User: An exposed methionine on one strand of the target lies against both the first and second helices of an 86-residue minibinder. The target is glucose-1-phosphate adenylyltransferase from Mesangiospermae.

Target sequence: VQIKEAIISHGCFLRECKIEHSIIGVRSRLNSGSELKNAMMMGADSYETEDEISRLMSEGKVPIGVGENTKISNCIIDMNARIGRDVVISNKEGVQEADRPEEGYYIRSGIVVIQKNATIKDGTVV

Starting binder: SNYLSAETLDNFIDVYAKAVEDPGDVEMGLEFAEAIAANYRETGDDKVFDRSMRRLEKIFTPEAFREIERYGDELKARYEREARAQ

Co-folded model of the target and the binder:
Amino acid sequence: VQIKEAIISHGCFLRECKIEHSIIGVRSRLNSGSELKNAMMMGADSYETEDEISRLMSEGKVPIGVGENTKISNCIIDMNARIGRDVVISNKEGVQEADRPEEGYYIRSGIVVIQKNATIKDGTVV
Amino acid sequence: SNYLSAETLDNFIDVYAKAVEDPGDVEMGLEFAEAIAANYRETGDDKVFDRSMRRLEKIFTPEAFREIERYGDELKARYEREARAQ
């Protein structure tokens, strides 16, 4: 785990991830290869057990937290967000305003905001 | 390693001010208060603390800010007591 200028709250599970200039809220899970830069992650209301996580993944669903190899920058991530594997959130296109509630996020002043309880599917690029 | 620099604090507050849709979101404000107080614990810089709190006051509703300010002030007071006891 590589951490630079970050606040990590209680109960986080961090696996071989990179965190820079970020706030990581209570009970957050950051899986291997994930990278967060200039991100504010609110955390989770509760933990999912290893059995629950395994079941979700076997059903093609996304556990609470940030999936493997996901790269996130300049983003606010609300409570209980389920962010998949190999996701890229960077707003490379520089979109200033967008409302995409069915995709689980909106954009304001170029900042991507992942909504509470939203699911971002594996491989999504924002 | 357990605090944000003043520059990083300023950047996060600026980002949030641009993106906020719910100025009544006390939970986000409490996270900011903790970050501001942690900087104070590390640096002792009252000016950074005060400036940062005033920026939050402009972002959040008066009701939410009252809670945010109370929490930040409580943390600051705790850290001041801890420093004097050392």

How do the two fit together?

Model: That methionine is target M40, and it meets binder F12, M28 and F32. The binder's first helix lies across the target's strands, from H21 and I23 to I76 and I111, while the loop before it meets target E5, A6 and I7. All structures and binding changes here are computed by a model, not measured. Each round is compared with the reference, the best design so far.

User: What does L4Y do to the starting binder?

Model: L4, in the binder's opening loop, rests against target E5, A6, I7 and I23. With tyrosine, the design is predicted to bind worse. The model cannot place this variant reliably, so its contacts are unknown, but a large ring with a polar tip may suit the two isoleucines poorly.

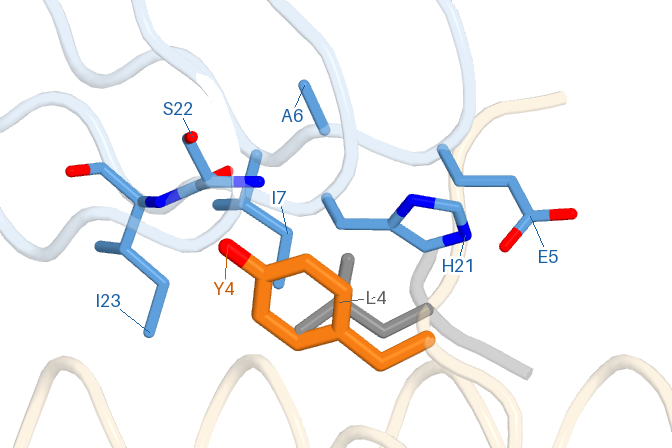
L4Y near target E5, A6, I7 and I23, with the old side chain gray, the new one orange and target residues blue. Each close-up shows one of several predicted models, with close polar atoms joined by dashes; the text counts only contacts that most of the models share.

User: What about K18W?

Model: K18, late in the binder's first helix, leans on target S109. Predicted affinity decreases with tryptophan. No dependable structure emerges, and it is only an inference that the rigid ring is harder to accommodate beside this target loop than a flexible chain.

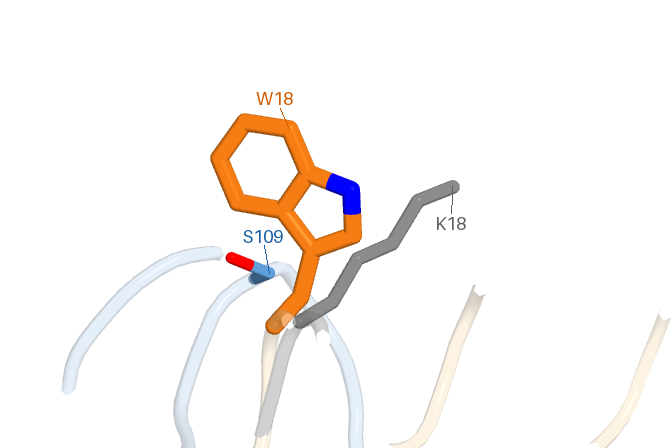
K18W beside target S109, with the variant laid onto the reference pose.

User: How does F12Y fare?

Model: Binder F12 sits midway along the first helix, among target H21, S22, I23, N38, A39 and M40. The variant is far less likely to bind, by the model. Its placement is uncertain, but the only chemical addition is a hydroxyl, which probably crowds the site or is costly to remove from water.

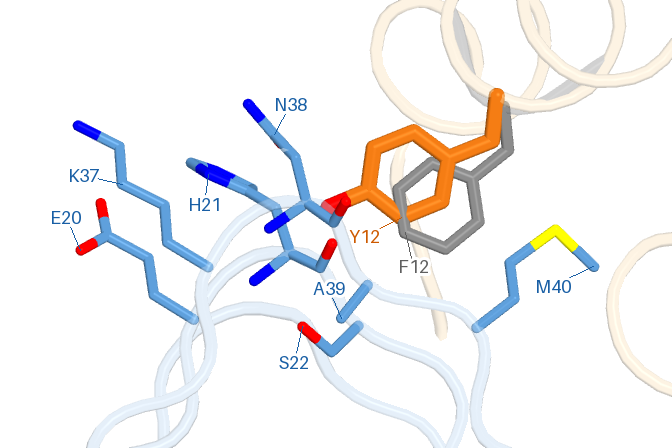
F12Y laid onto the reference pose, near target H21, S22, N38, A39 and M40.

User: And A19W?

Model: The methyl group of binder A19, at the end of the first helix, touches target I111. The tryptophan version is predicted to bind worse. There is no trustworthy pose to inspect, though a lack of room between helix and strand would be a plausible cause.

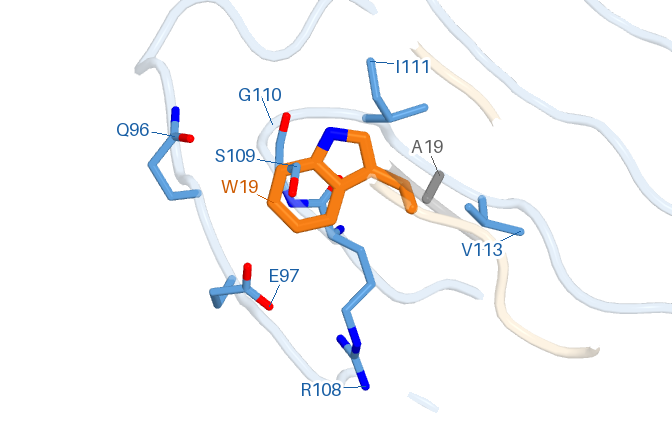
A19W laid onto the reference pose, near target R108, S109, I111 and V113.

User: What happens with N11K?

Model: N11, on the binder's first helix, only grazes target N38. Predicted affinity stays about the same, and the starting design remains the reference. The lysine finds no lasting partner. Binder L4 trades target E5 and A6 for H21, and binder S5 loses its hydrogen bond to E5, with no apparent net cost.

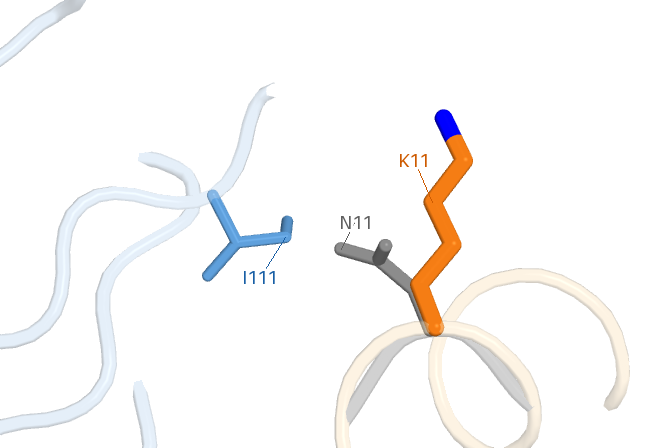
N11K and target I111, with the earlier binder laid onto the new pose.

User: What does the round with T8Y show?

Model: Binder T8, early in the first helix, hydrogen-bonds to target E5 and touches H21. The variant is about as likely to bind, by the model, so threonine stays. Tyrosine lies against H21 and hydrogen-bonds to it instead of E5. Binder L4 swaps target A6 for H21, and binder V15 reaches target I76. One polar contact may simply substitute for another.

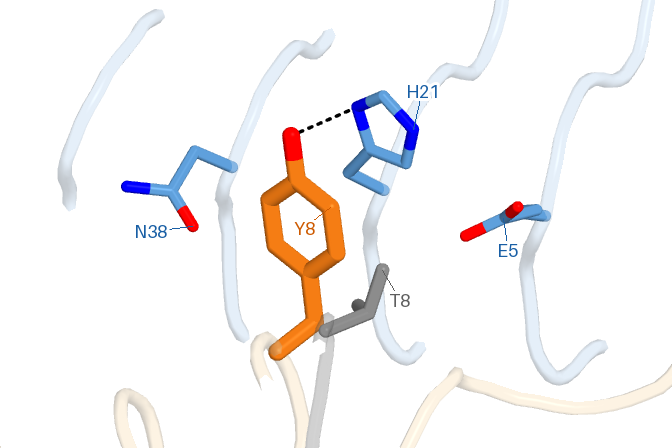
T8Y with target E5, H21 and N38.

User: How about F32L?

Model: F32, on the binder's second helix, presses against target M40. With leucine, the design is predicted to bind far better and becomes the reference. L32 still meets M40, while binder M28 loses that contact and binder L4 loses target E5. These contacts do not explain so large a gain; perhaps the smaller side chain lets the helix settle more comfortably over the methionine.

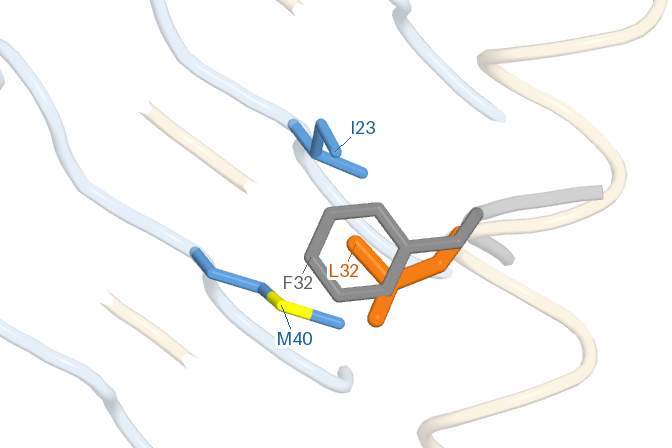
F32L with target I23 and M40.

User: With L32 in place, what does V15M do?

Model: Binder V15, on the first helix, contacts target I111. Predicted affinity increases, and the mutation is carried forward. Methionine keeps I111 and extends to target N74, while binder E31 picks up target I23. A longer, flexible side chain probably covers this surface more fully, and methionine generally suits a helix better than valine does.

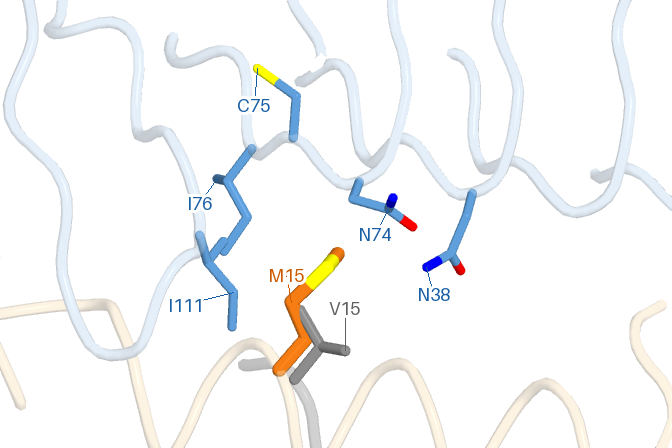
V15M among target N38, N74, C75, I76 and I111.

User: What about reversing a charge with E27K?

Model: E27, on the binder's second helix, just brushes target M42. Predicted binding is essentially unchanged, so the reference keeps glutamate. Lysine is equally peripheral, which suggests that charge here matters little to the target.

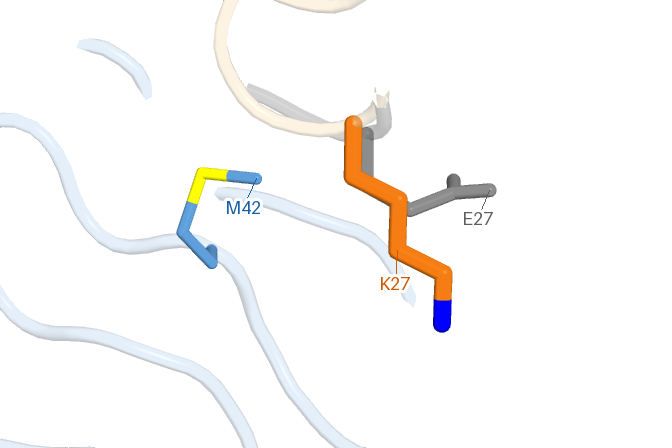
E27K beside target M42.

User: How does L4V compare?

Model: In the reference, binder L4 touches target A6, I7 and I23. Valine is predicted to bind about as well and is not adopted. It contacts target E5, A6 and I7. Elsewhere, target N38 passes from binder F12 to M15, F12 loses target A39, and binder M28 loses target D78. A shorter aliphatic group seems sufficient for this patch.

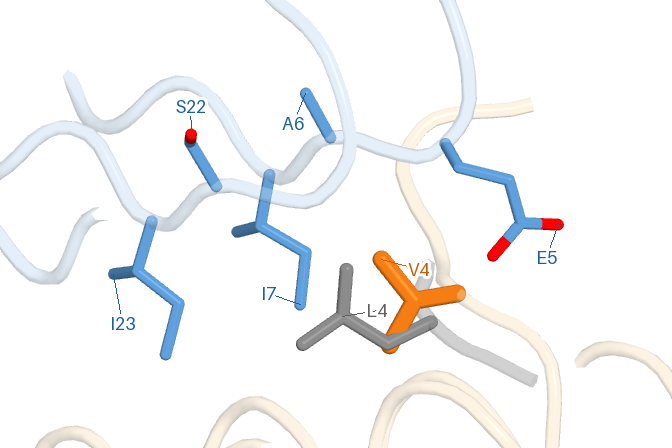
L4V with target E5, A6, I7 and I23.

User: And L4H?

Model: This replaces the same leucine, against target A6, I7 and I23. Predicted affinity decreases sharply. Histidine hydrogen-bonds to the backbone of target E5, I7 and S22 and lies against A6, I7, H21 and S22, but misses I23. Among other shifts, binder F12 loses target N38 and A39. The new bonds probably fail to repay the cost of burying a polar ring, consistent with the tyrosine result at this position.

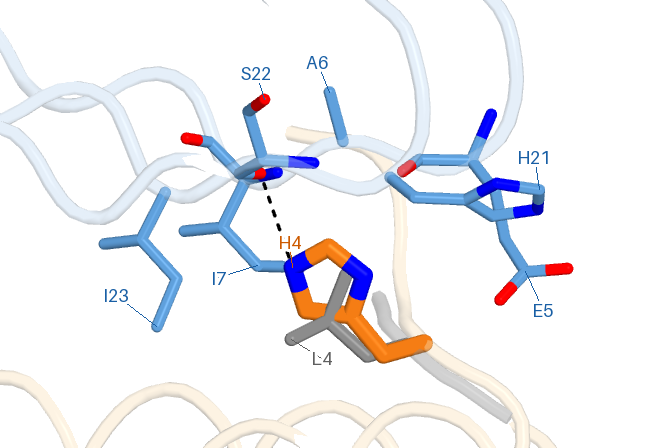
L4H with target E5, I7, H21, S22 and I23.

User: What comes of F12L?

Model: Binder F12 still spans target H21 to I23 and N38 to M40. The leucine variant is more likely to bind, by the model, and becomes the reference. L12 itself touches only S22, I23 and N38, but binder M15 gains target A39 and C75, and binder Y16 gains target I76, while binder E31 leaves I23. Removing the ring may let neighbouring side chains fit more closely.

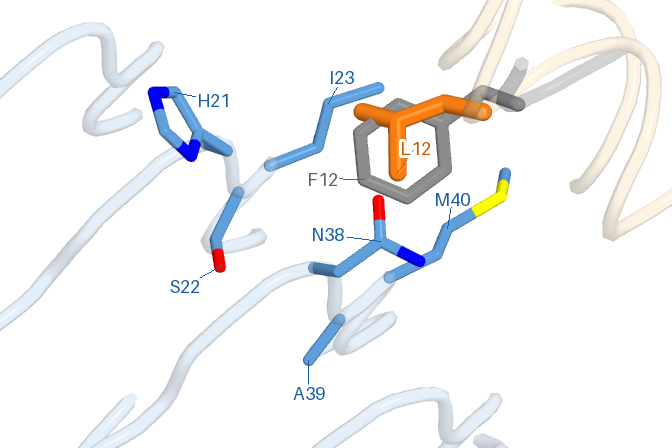
F12L among target H21, S22, I23, N38, A39 and M40.

User: What does A19D do on that background?

Model: Binder A19 still rests on target I111. With aspartate, the design is predicted to bind far worse. The side chain meets target R108 and V113 instead, with no salt bridge evident. Binder Y16 loses target I76, and binder K18 loses its backbone hydrogen bond to target S109, although binder L12 and M15 reach M40. Together with the tryptophan result, this suggests a tight, nonpolar spot that resists both bulk and charge.

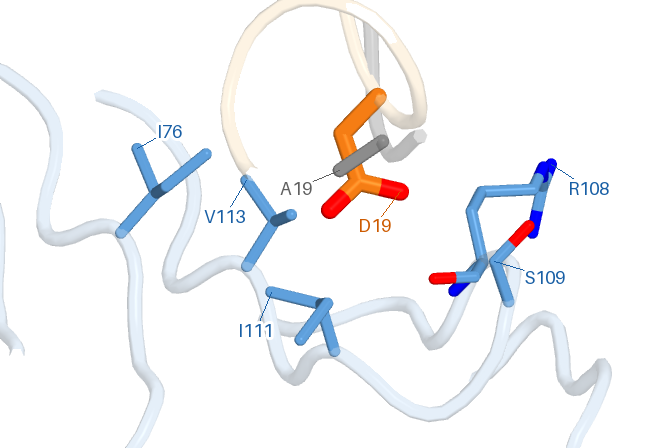
A19D with target I76, R108, S109, I111 and V113.

User: How does N11Q turn out?

Model: Binder N11 has only a glancing contact with target N38. The mutation leaves predicted affinity about level and is not kept. Glutamine skims target H21 and N38, and binder M15 gains N38. Like lysine, it appears too marginal to contribute much.

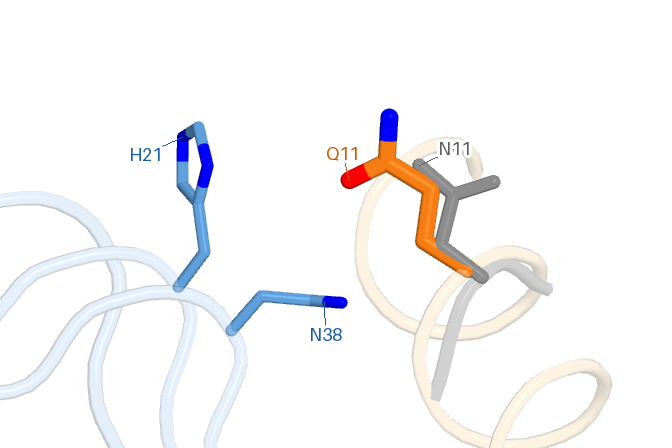
N11Q near target H21 and N38.

User: What about E69R?

Model: E69, on the binder's fourth helix, has no persistent contact with the target. By the model, binding is about as likely as before, and the reference stands. Arginine finds no partner either, presumably because it lies away from the interface.

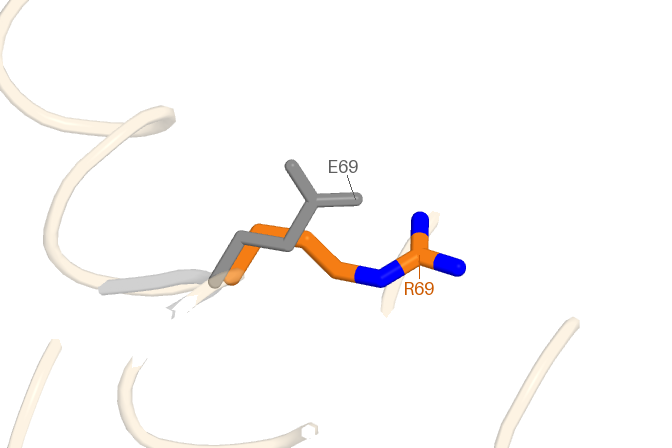
E69R, with no target residue near enough to be drawn.

User: And K18Q?

Model: Binder K18 lies against target S109 and makes a backbone hydrogen bond with it. Predicted affinity hardly moves, so lysine stays. Glutamine preserves the bond and leans on target I111 instead. The positive charge seems dispensable, and the contrast with tryptophan points to a preference for a slender, flexible chain.

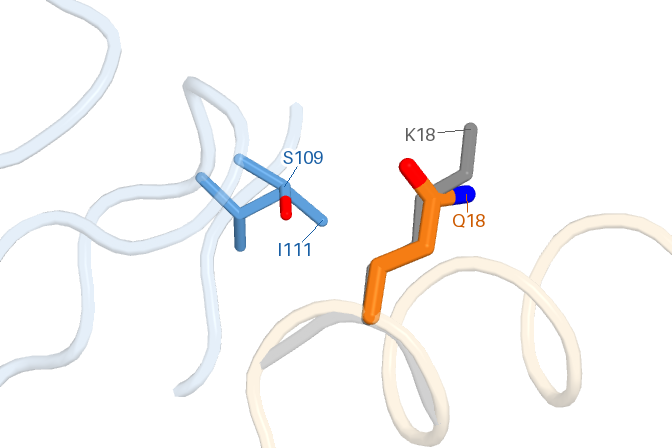
K18Q with target S109 and I111.

User: What happens with L12Y?

Model: Binder L12 nestles against target S22, I23 and N38. Tyrosine makes the design much less likely to bind, by the model. It hydrogen-bonds to the backbone of target H21, I23, A39 and M40, yet binder M15 loses target A39 and C75, and binder A35 loses I23. As with F12Y, burying the hydroxyl probably costs more than it returns, and here it may also disturb nearby packing.

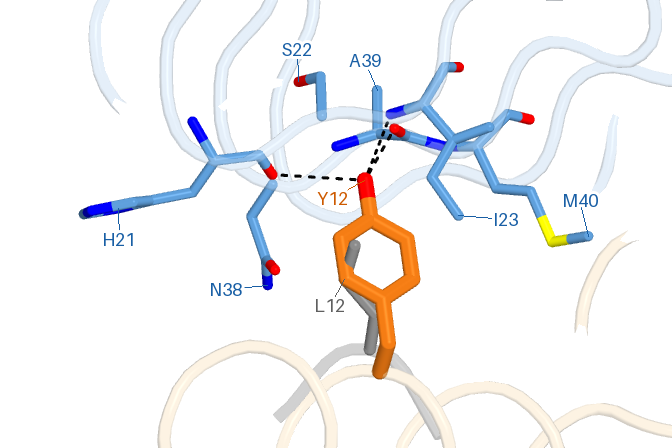
L12Y among target H21, S22, I23, N38, A39 and M40.

User: How does E27P fare?

Model: Binder E27 makes only slight contact with target M42. The proline variant is predicted to bind about equally well and is not retained. It too merely brushes M42. Proline often disrupts helices, but may be tolerated here because it falls near the start of one.

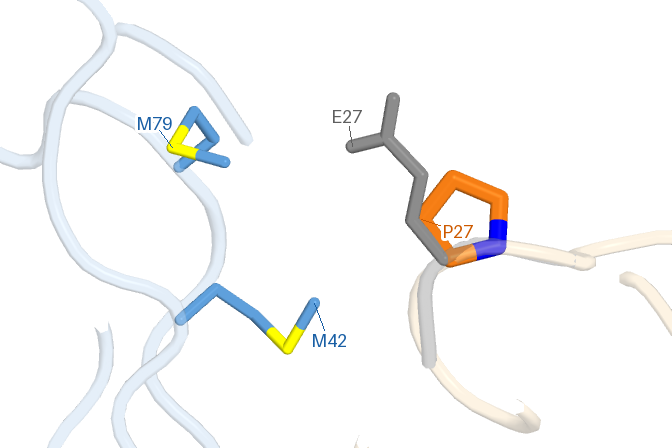
E27P near target M42 and M79.

User: Which design ranks highest overall?

Model: The one carrying F12L, V15M and F32L. It is predicted to bind far better than the start, and its interface is modelled with confidence.

Final binder: SNYLSAETLDNLIDMYAKAVEDPGDVEMGLELAEAIAANYRETGDDKVFDRSMRRLEKIFTPEAFREIERYGDELKARYEREARAQ

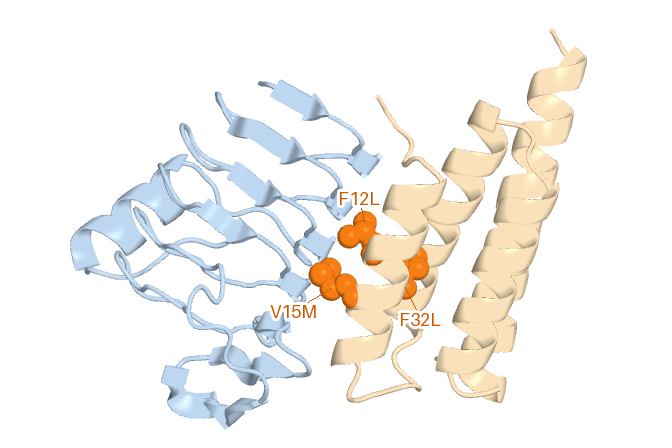
The whole final complex, with the target pale blue, the binder pale orange and the side chains changed by F12L, V15M and F32L as orange spheres.

User: So what does this target want from a binder?

Model: The predictions favor medium-sized, nonaromatic hydrophobic side chains across its strands: binder L12 against target S22, I23 and N38, binder M15 reaching target A39, N74, C75 and I111, and binder L32 on target M40. At the ends of this patch, they favor leucine or valine at binder position 4 and a small alanine at 19.

Around that core, binder S5 and T8 hydrogen-bond to target E5, and either lysine or glutamine at 18 keeps the backbone bond with target S109. Binder Y16 and M28 cover target I76, and binder E21 forms a salt bridge with target R108, though no round tests those residues. Binder positions 8, 11, 27 and 69 tolerate the mutations tried.

The predictions argue against tyrosine or histidine at 4, tyrosine at 12, tryptophan at 18, and tryptophan or aspartate at 19. On this surface, they favor a comfortable nonpolar fit over extra hydrogen bonds from a buried polar ring.